Q: The target is the lipopolysaccharide export protein LptA from Saezia sanguinis: MQTVFSRFFIYAAKQIPVITLLCLMSFSSWAANDDAKQPIHIEADRMQYDNANKVSRFFGNVVASQGSLTIRAAQMDVRQVASGHQLGVAIGSAQHRAYFRQNRDNTNEYIEGEAIRLEYDSRTTTLKLVGDATIRRYRGTELWDQSSGGVITYNDTTSFFTVESGPNSSSASGRMTMVLTPEPND

The starting design is a 66-residue minibinder: SSSKYGFSQEEFLELYNEAIDTLNEEQIDELFYYMFSVSDEGLSYDEILDRIAVLMMKLFEEVEEQ

Where do they meet?

A: The binder's three helices lie across the target's strands. That surface combines hydrophobic residues, such as Leu87, Val89, Ile91 and Val130, with charged ones, such as Arg57, Asp77, Arg79 and Lys128. All structures and outcomes here are computed, with binding judged by a model's score for the interface and never measured. Each candidate is compared with the incumbent, the best design so far.

Q: The first candidate changes isoleucine 20 to proline and isoleucine 52 to phenylalanine. Ile20 rests against the target's Arg57, while Ile52 only grazes its Arg117. What happens?

A: It is a far poorer predicted binder, and the model cannot place it with confidence. Proline may disrupt the first helix, or phenylalanine may crowd the third; the effects cannot be separated.

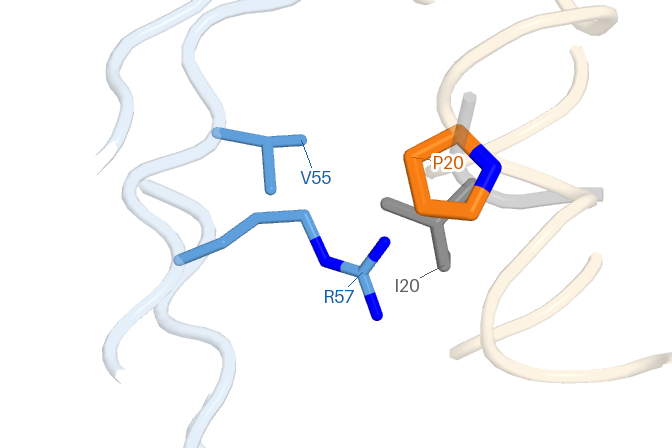
Isoleucine 20 to proline, overlaid on the incumbent's pose near the target's Val55 and Arg57, with the old side chain gray, the new one orange and target residues blue. Each close-up shows one of several predicted models, with close polar atoms joined by dashes; only those that persist from model to model count as bonds in the text.

Q: What about asparagine 17 to glutamate with leucine 23 to threonine? Asn17 hydrogen-bonds to the target's Arg57 and Gln75, and the backbone of Leu23 to its Asn53.

A: By the score this is greatly inferior, with no reliable pose. Glutamate could suit the arginine, but it loses the amide's hydrogen-bond donor and brings negative charge near the target's Asp77. Threonine might also unsettle the binder's loop.

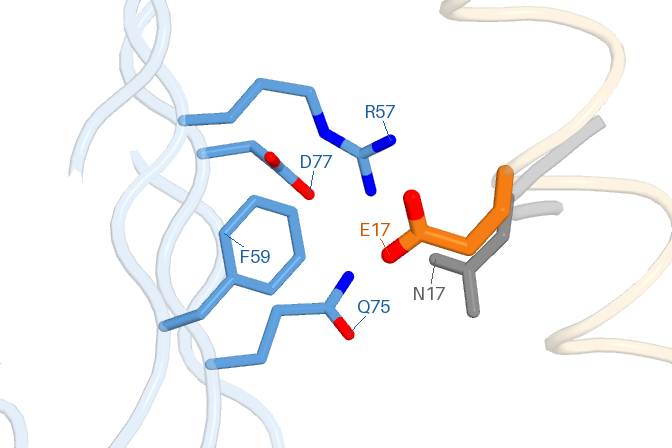
Asparagine 17 to glutamate, overlaid on the incumbent's pose beside the target's Arg57, Phe59, Gln75 and Asp77.

Q: Tyr45, on the binder's third helix, lies against the target's Ile116, Val130 and Gly131. How does tyrosine 45 to arginine fare?

A: It makes a much poorer predicted binder, without a trustworthy placement. A flexible, charged chain is probably a bad substitute for a ring on this nonpolar patch, particularly with the target's Arg117 nearby.

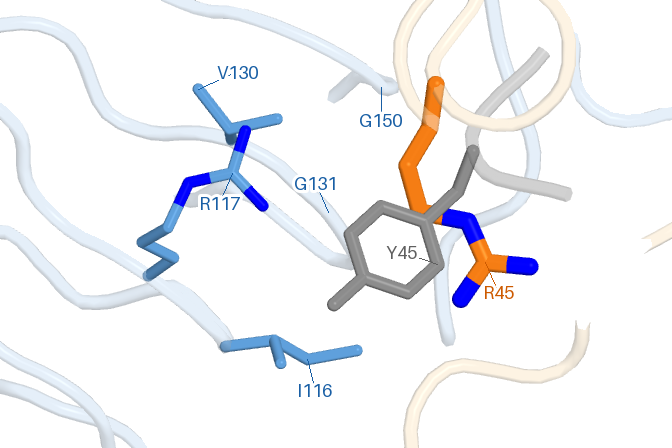
Tyrosine 45 to arginine, with the target's Ile116, Arg117, Val130, Gly131 and Gly150.

Q: Take tyrosine 16 to histidine and tyrosine 45 to phenylalanine. Tyr16 touches the target's Ile91 and Asp77, hydrogen-bonding to the latter, and Tyr45 covers that nonpolar patch.

A: The pair is far inferior by the score, and its position is uncertain. The shorter histidine may fail to reach the aspartate, though this candidate alone cannot show which change is responsible.

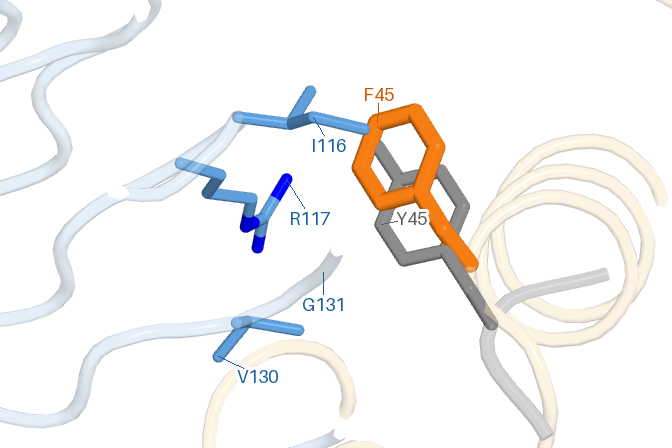
Tyrosine 45 to phenylalanine, with the target's Ile116, Arg117, Val130 and Gly131.

Q: And isoleucine 20 to glutamine with isoleucine 48 to tryptophan? Ile20 leans on the target's Arg57, and Ile48 brushes its Arg117 and Val130.

A: A much poorer predicted binder results. Gln20 keeps the Arg57 contact and adds a hydrogen bond to the target's Asp77, while Trp48 presses against Arg117. However, the binder's Phe32 loses the target's Leu87, and its Met35 loses Val89 and Arg117. The changes may shift the second helix, sacrificing hydrophobic packing that the new contacts cannot replace.

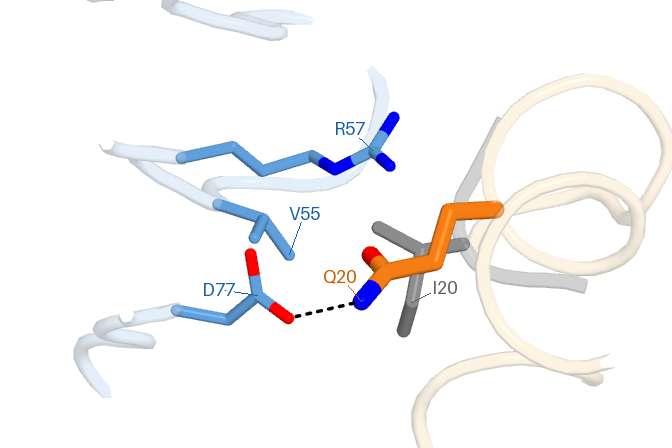
Isoleucine 20 to glutamine, with the target's Val55, Arg57 and Asp77.

Q: Suppose the changes are tyrosine 16 to phenylalanine and glutamate 25 to glutamine. Tyr16 meets the target's Asp77 and Ile91; Glu25 has a salt bridge to its Arg79 and a backbone hydrogen bond to Asn53.

A: That candidate is heavily inferior by the score and yields no dependable pose. Both changes preserve shape, but one removes a hydroxyl and the other a charge. Either lost polar interaction could matter.

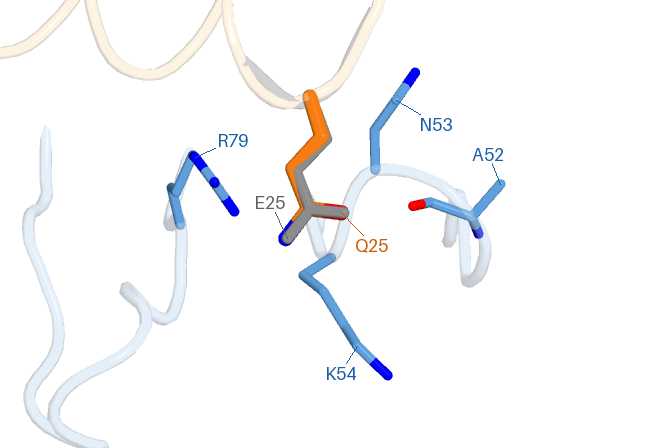
Glutamate 25 to glutamine, with the target's Ala52, Asn53, Lys54 and Arg79.

Q: How about serine 44 to proline with tyrosine 45 to phenylalanine? Ser44, in a binder loop, touches the target's Pro167, and Tyr45 sits on its Ile116, Val130 and Gly131.

A: This is a better predicted binder and becomes the incumbent, carrying both changes forward. Phe45 keeps all three contacts, while Pro44 has no consistent partner. Elsewhere, the binder's Glu25 gains a backbone-to-backbone hydrogen bond with the target's Ala52 and packs against Asn53 and Lys54. The backbone bonds from the binder's Leu23 and Glu25 to Asn53 disappear, as does Met35's packing on the target's Arg117.

Proline may stiffen the turn into the third helix, and phenylalanine may suit the nonpolar patch, but neither earns separate credit. The result does point to His16 as the likelier problem in the earlier pairing with Phe45.

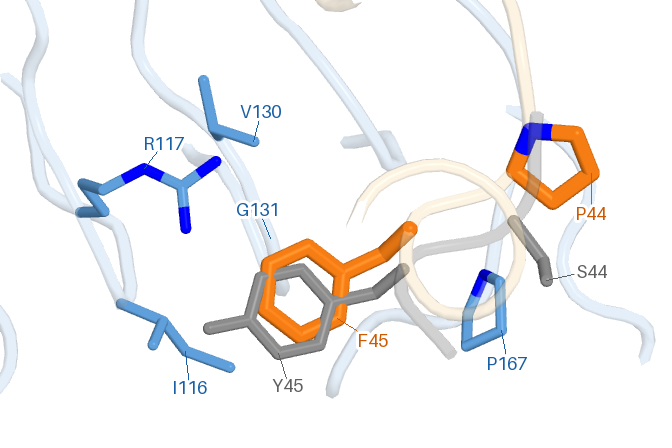
Tyrosine 45 to phenylalanine and serine 44 to proline, with the target's Ile116, Arg117, Val130, Gly131 and Pro167.

Q: Glu25 now engages the target's Ala52, Asn53, Lys54 and Arg79, while the binder's Met35 skims Val89, Arg117 and Glu119. What comes of glutamate 25 to isoleucine plus methionine 35 to phenylalanine?

A: The score rates it far inferior, and the model settles on no convincing arrangement. Isoleucine cannot form the Arg79 salt bridge, echoing the glutamine candidate, although the rigid ring at 35 could also be at fault.

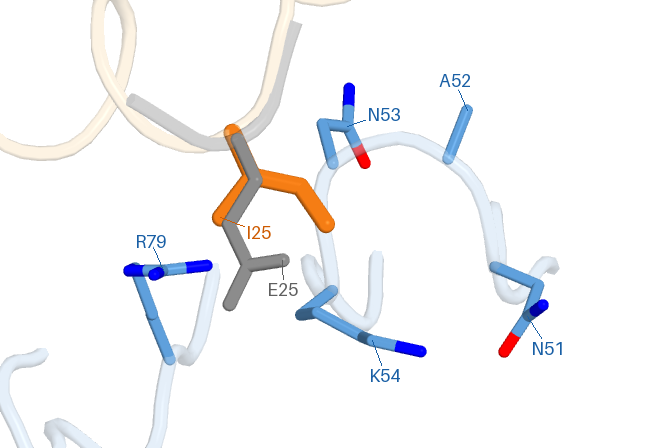
Glutamate 25 to isoleucine, overlaid on the incumbent's pose near the target's Asn51, Ala52, Asn53, Lys54 and Arg79.

Q: What does phenylalanine 45 to isoleucine do, where the ring covers the target's Ile116, Val130 and Gly131?

A: It gives a far poorer predicted binder, although Ile45 touches the same residues. The binder's Ile28 and Pro44 gain contacts with the target's Arg79 and Pro167 respectively, and Glu25 loses its bond to Ala52. These shifts hardly explain so large a drop. Perhaps a flat ring fits this patch more closely than a branched chain.

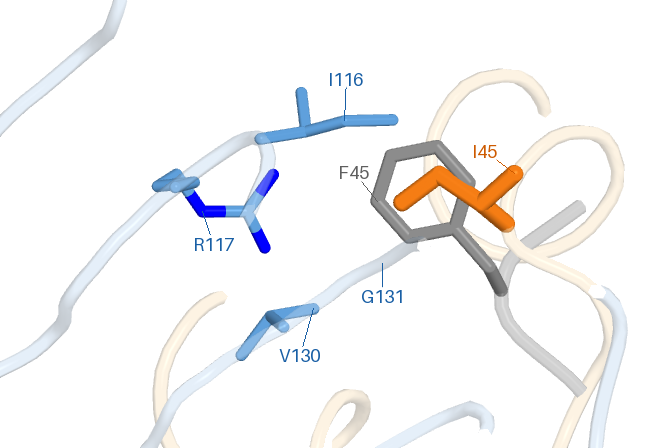
Phenylalanine 45 to isoleucine, with the target's Ile116, Arg117, Val130 and Gly131.

Q: The binder's Asp40 forms a salt bridge with the target's Lys128. What about aspartate 40 to asparagine?

A: It is about level by the score, so the incumbent stays. Asn40 hydrogen-bonds to the lysine, suggesting that a neutral polar partner suffices. The bond from the binder's Glu25 to the target's Ala52 is lost here too, apparently at little cost.

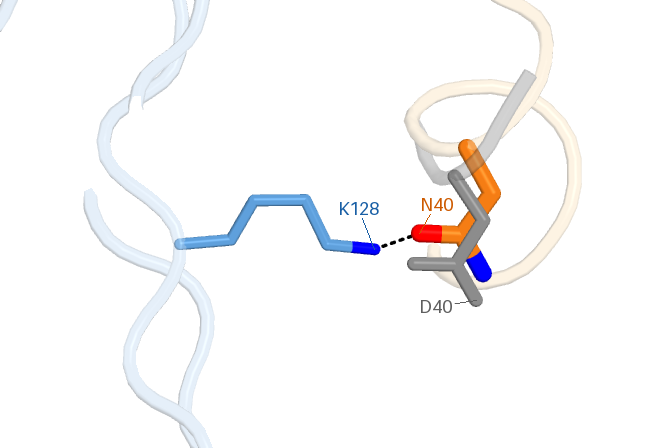
Aspartate 40 to asparagine, with the target's Lys128.

Q: Consider tyrosine 16 to alanine, at the residue that spans the target's Asp77 and Ile91.

A: This is a much poorer predicted binder, with no credible pose. Alanine removes both the ring's packing and the hydroxyl's hydrogen bond. As a lone change, it shows that the prediction depends on this tyrosine, consistent with the histidine and phenylalanine candidates.

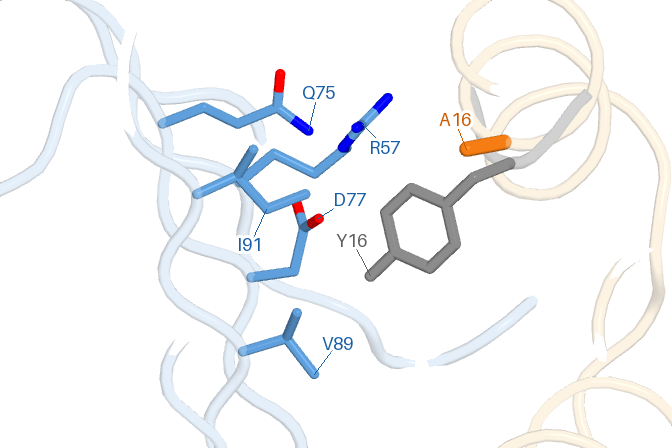
Tyrosine 16 to alanine, overlaid on the incumbent's pose near the target's Arg57, Gln75, Asp77, Val89 and Ile91.

Q: Ile28, on the binder's second helix, nestles against the target's Asn53. How does isoleucine 28 to phenylalanine compare?

A: It is greatly inferior by the score and cannot be positioned reliably. The space among the target's Asn53, Val55 and Arg79 may be too tight for a ring.

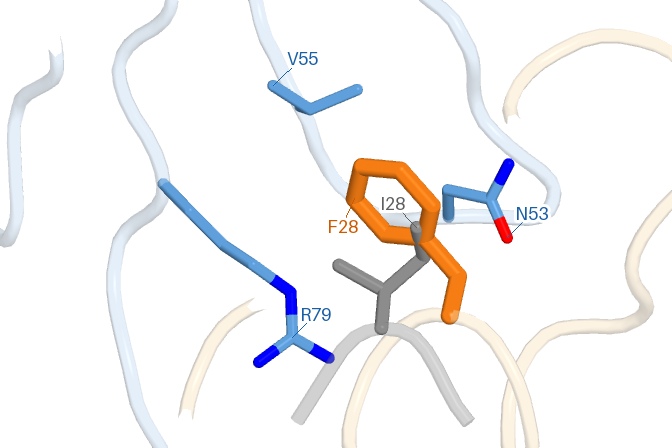
Isoleucine 28 to phenylalanine, with the target's Asn53, Val55 and Arg79.

Q: Phe12, on the binder's first helix, just reaches the target's Arg117. What follows from phenylalanine 12 to tryptophan?

A: The candidate is superior by the score, and Trp12 joins the incumbent. It packs against Arg117, probably because the larger ring closes a gap. Tryptophan's electron-rich face is also generally a good partner for arginine.

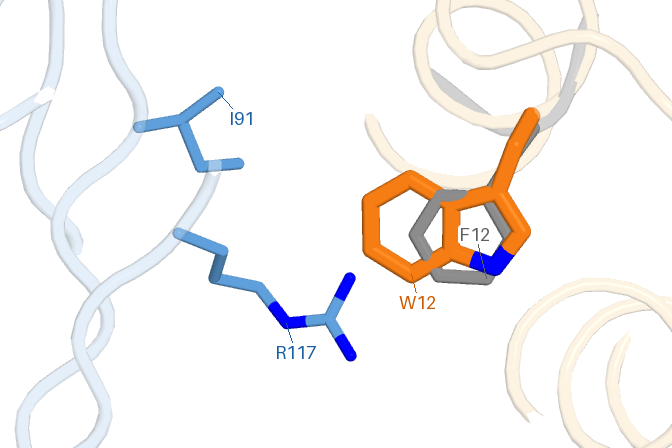
Phenylalanine 12 to tryptophan, with the target's Ile91 and Arg117.

Q: What of isoleucine 48 to glutamine with phenylalanine 60 to leucine? Ile48 lightly touches the target's Arg117, Val130 and Val151, and Phe60 has no lasting contact.

A: It is neither a better nor a poorer predicted binder, and the changes are not kept. Gln48 makes the same light contacts, and Leu60 has no steady partner. The binder's Leu23 regains its backbone bond to the target's Asn53, and Met35 its packing on Arg117, without evident benefit. Both changed positions seem peripheral enough to accept these substitutions.

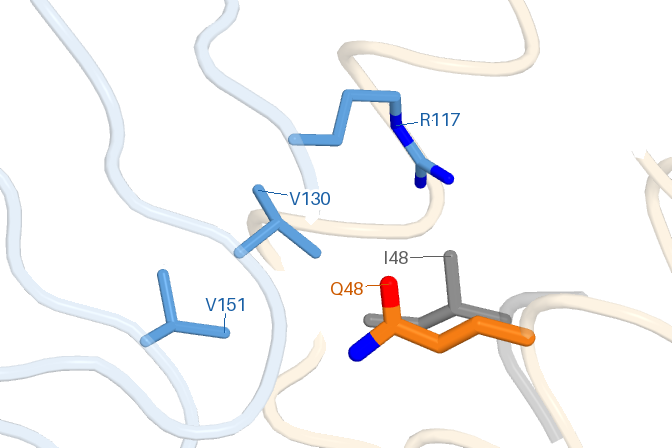
Isoleucine 48 to glutamine, with the target's Arg117, Val130 and Val151.

Q: And serine 8 to threonine, in a binder loop with no regular target contact?

A: The score is essentially unchanged, and the incumbent stands. Thr8 also stays clear of the target, so its extra methyl presumably has nothing to engage.

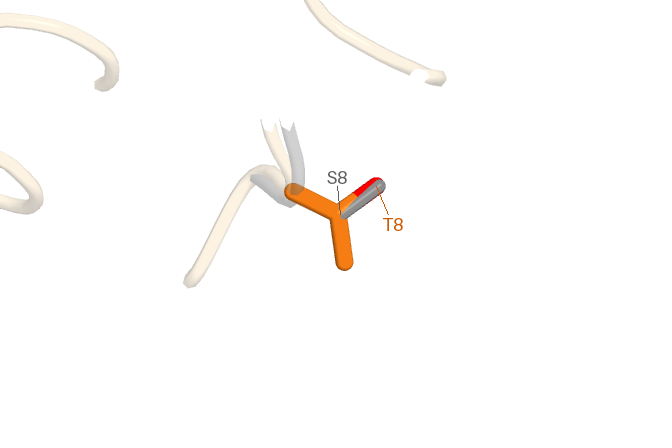
Serine 8 to threonine, with no target residue close enough to draw.

Q: Asp46, on the binder's third helix, has no stable target contact. How does aspartate 46 to glutamate do?

A: It is a comparable predicted binder and is not adopted. Glu46 grazes the target's Pro167, probably too lightly to matter.

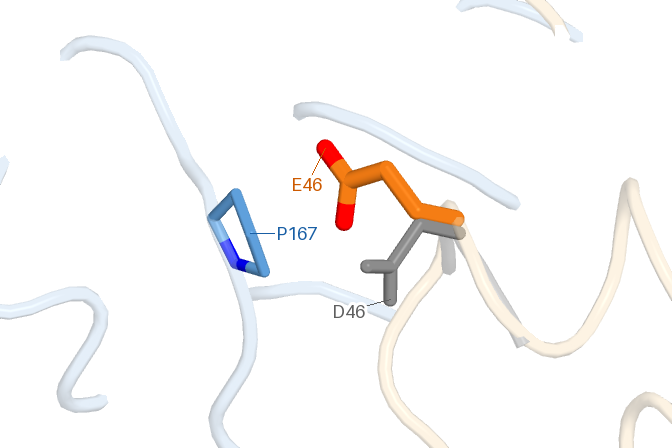
Aspartate 46 to glutamate, with the target's Pro167.

Q: Which design is best overall?

A: The one carrying phenylalanine 12 to tryptophan, serine 44 to proline and tyrosine 45 to phenylalanine. It is a better predicted binder than the start, with a confidently modelled interface: SSSKYGFSQEEWLELYNEAIDTLNEEQIDELFYYMFSVSDEGLPFDEILDRIAVLMMKLFEEVEEQ

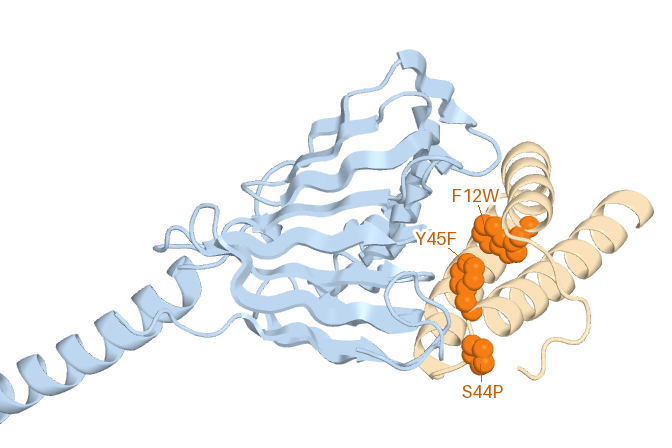
The whole final complex, with the target pale blue, the binder pale orange and the side chains that differ from the start as orange spheres.

Q: What does this target want from a binder?

A: The predictions favor well-placed aromatic side chains: tryptophan at 12 against the target's Arg117, tyrosine at 16 across its Asp77 and Ile91, and phenylalanine at 45 on its Ile116, Val130 and Gly131, with proline at 44 alongside. The binder's Phe32 and Phe36 cover the target's Leu87 and Val89, though neither is tested by a change.

Around them, the favored design has polar partners: Asn17 and Asp21 for the target's Arg57, Glu25 and Asp29 for its Arg79, and Ser39 and Asp40 for its Lys128. Asparagine serves about equally well at 40.

The predictions disfavor alanine at 16, arginine or isoleucine at 45, and phenylalanine at 28. Replacing the binder's Asn17, Ile20 or Glu25 also looks risky, although that evidence comes only from paired changes. Extra bulk appears useful where it closes a gap, and an added contact is worth little if established packing is lost.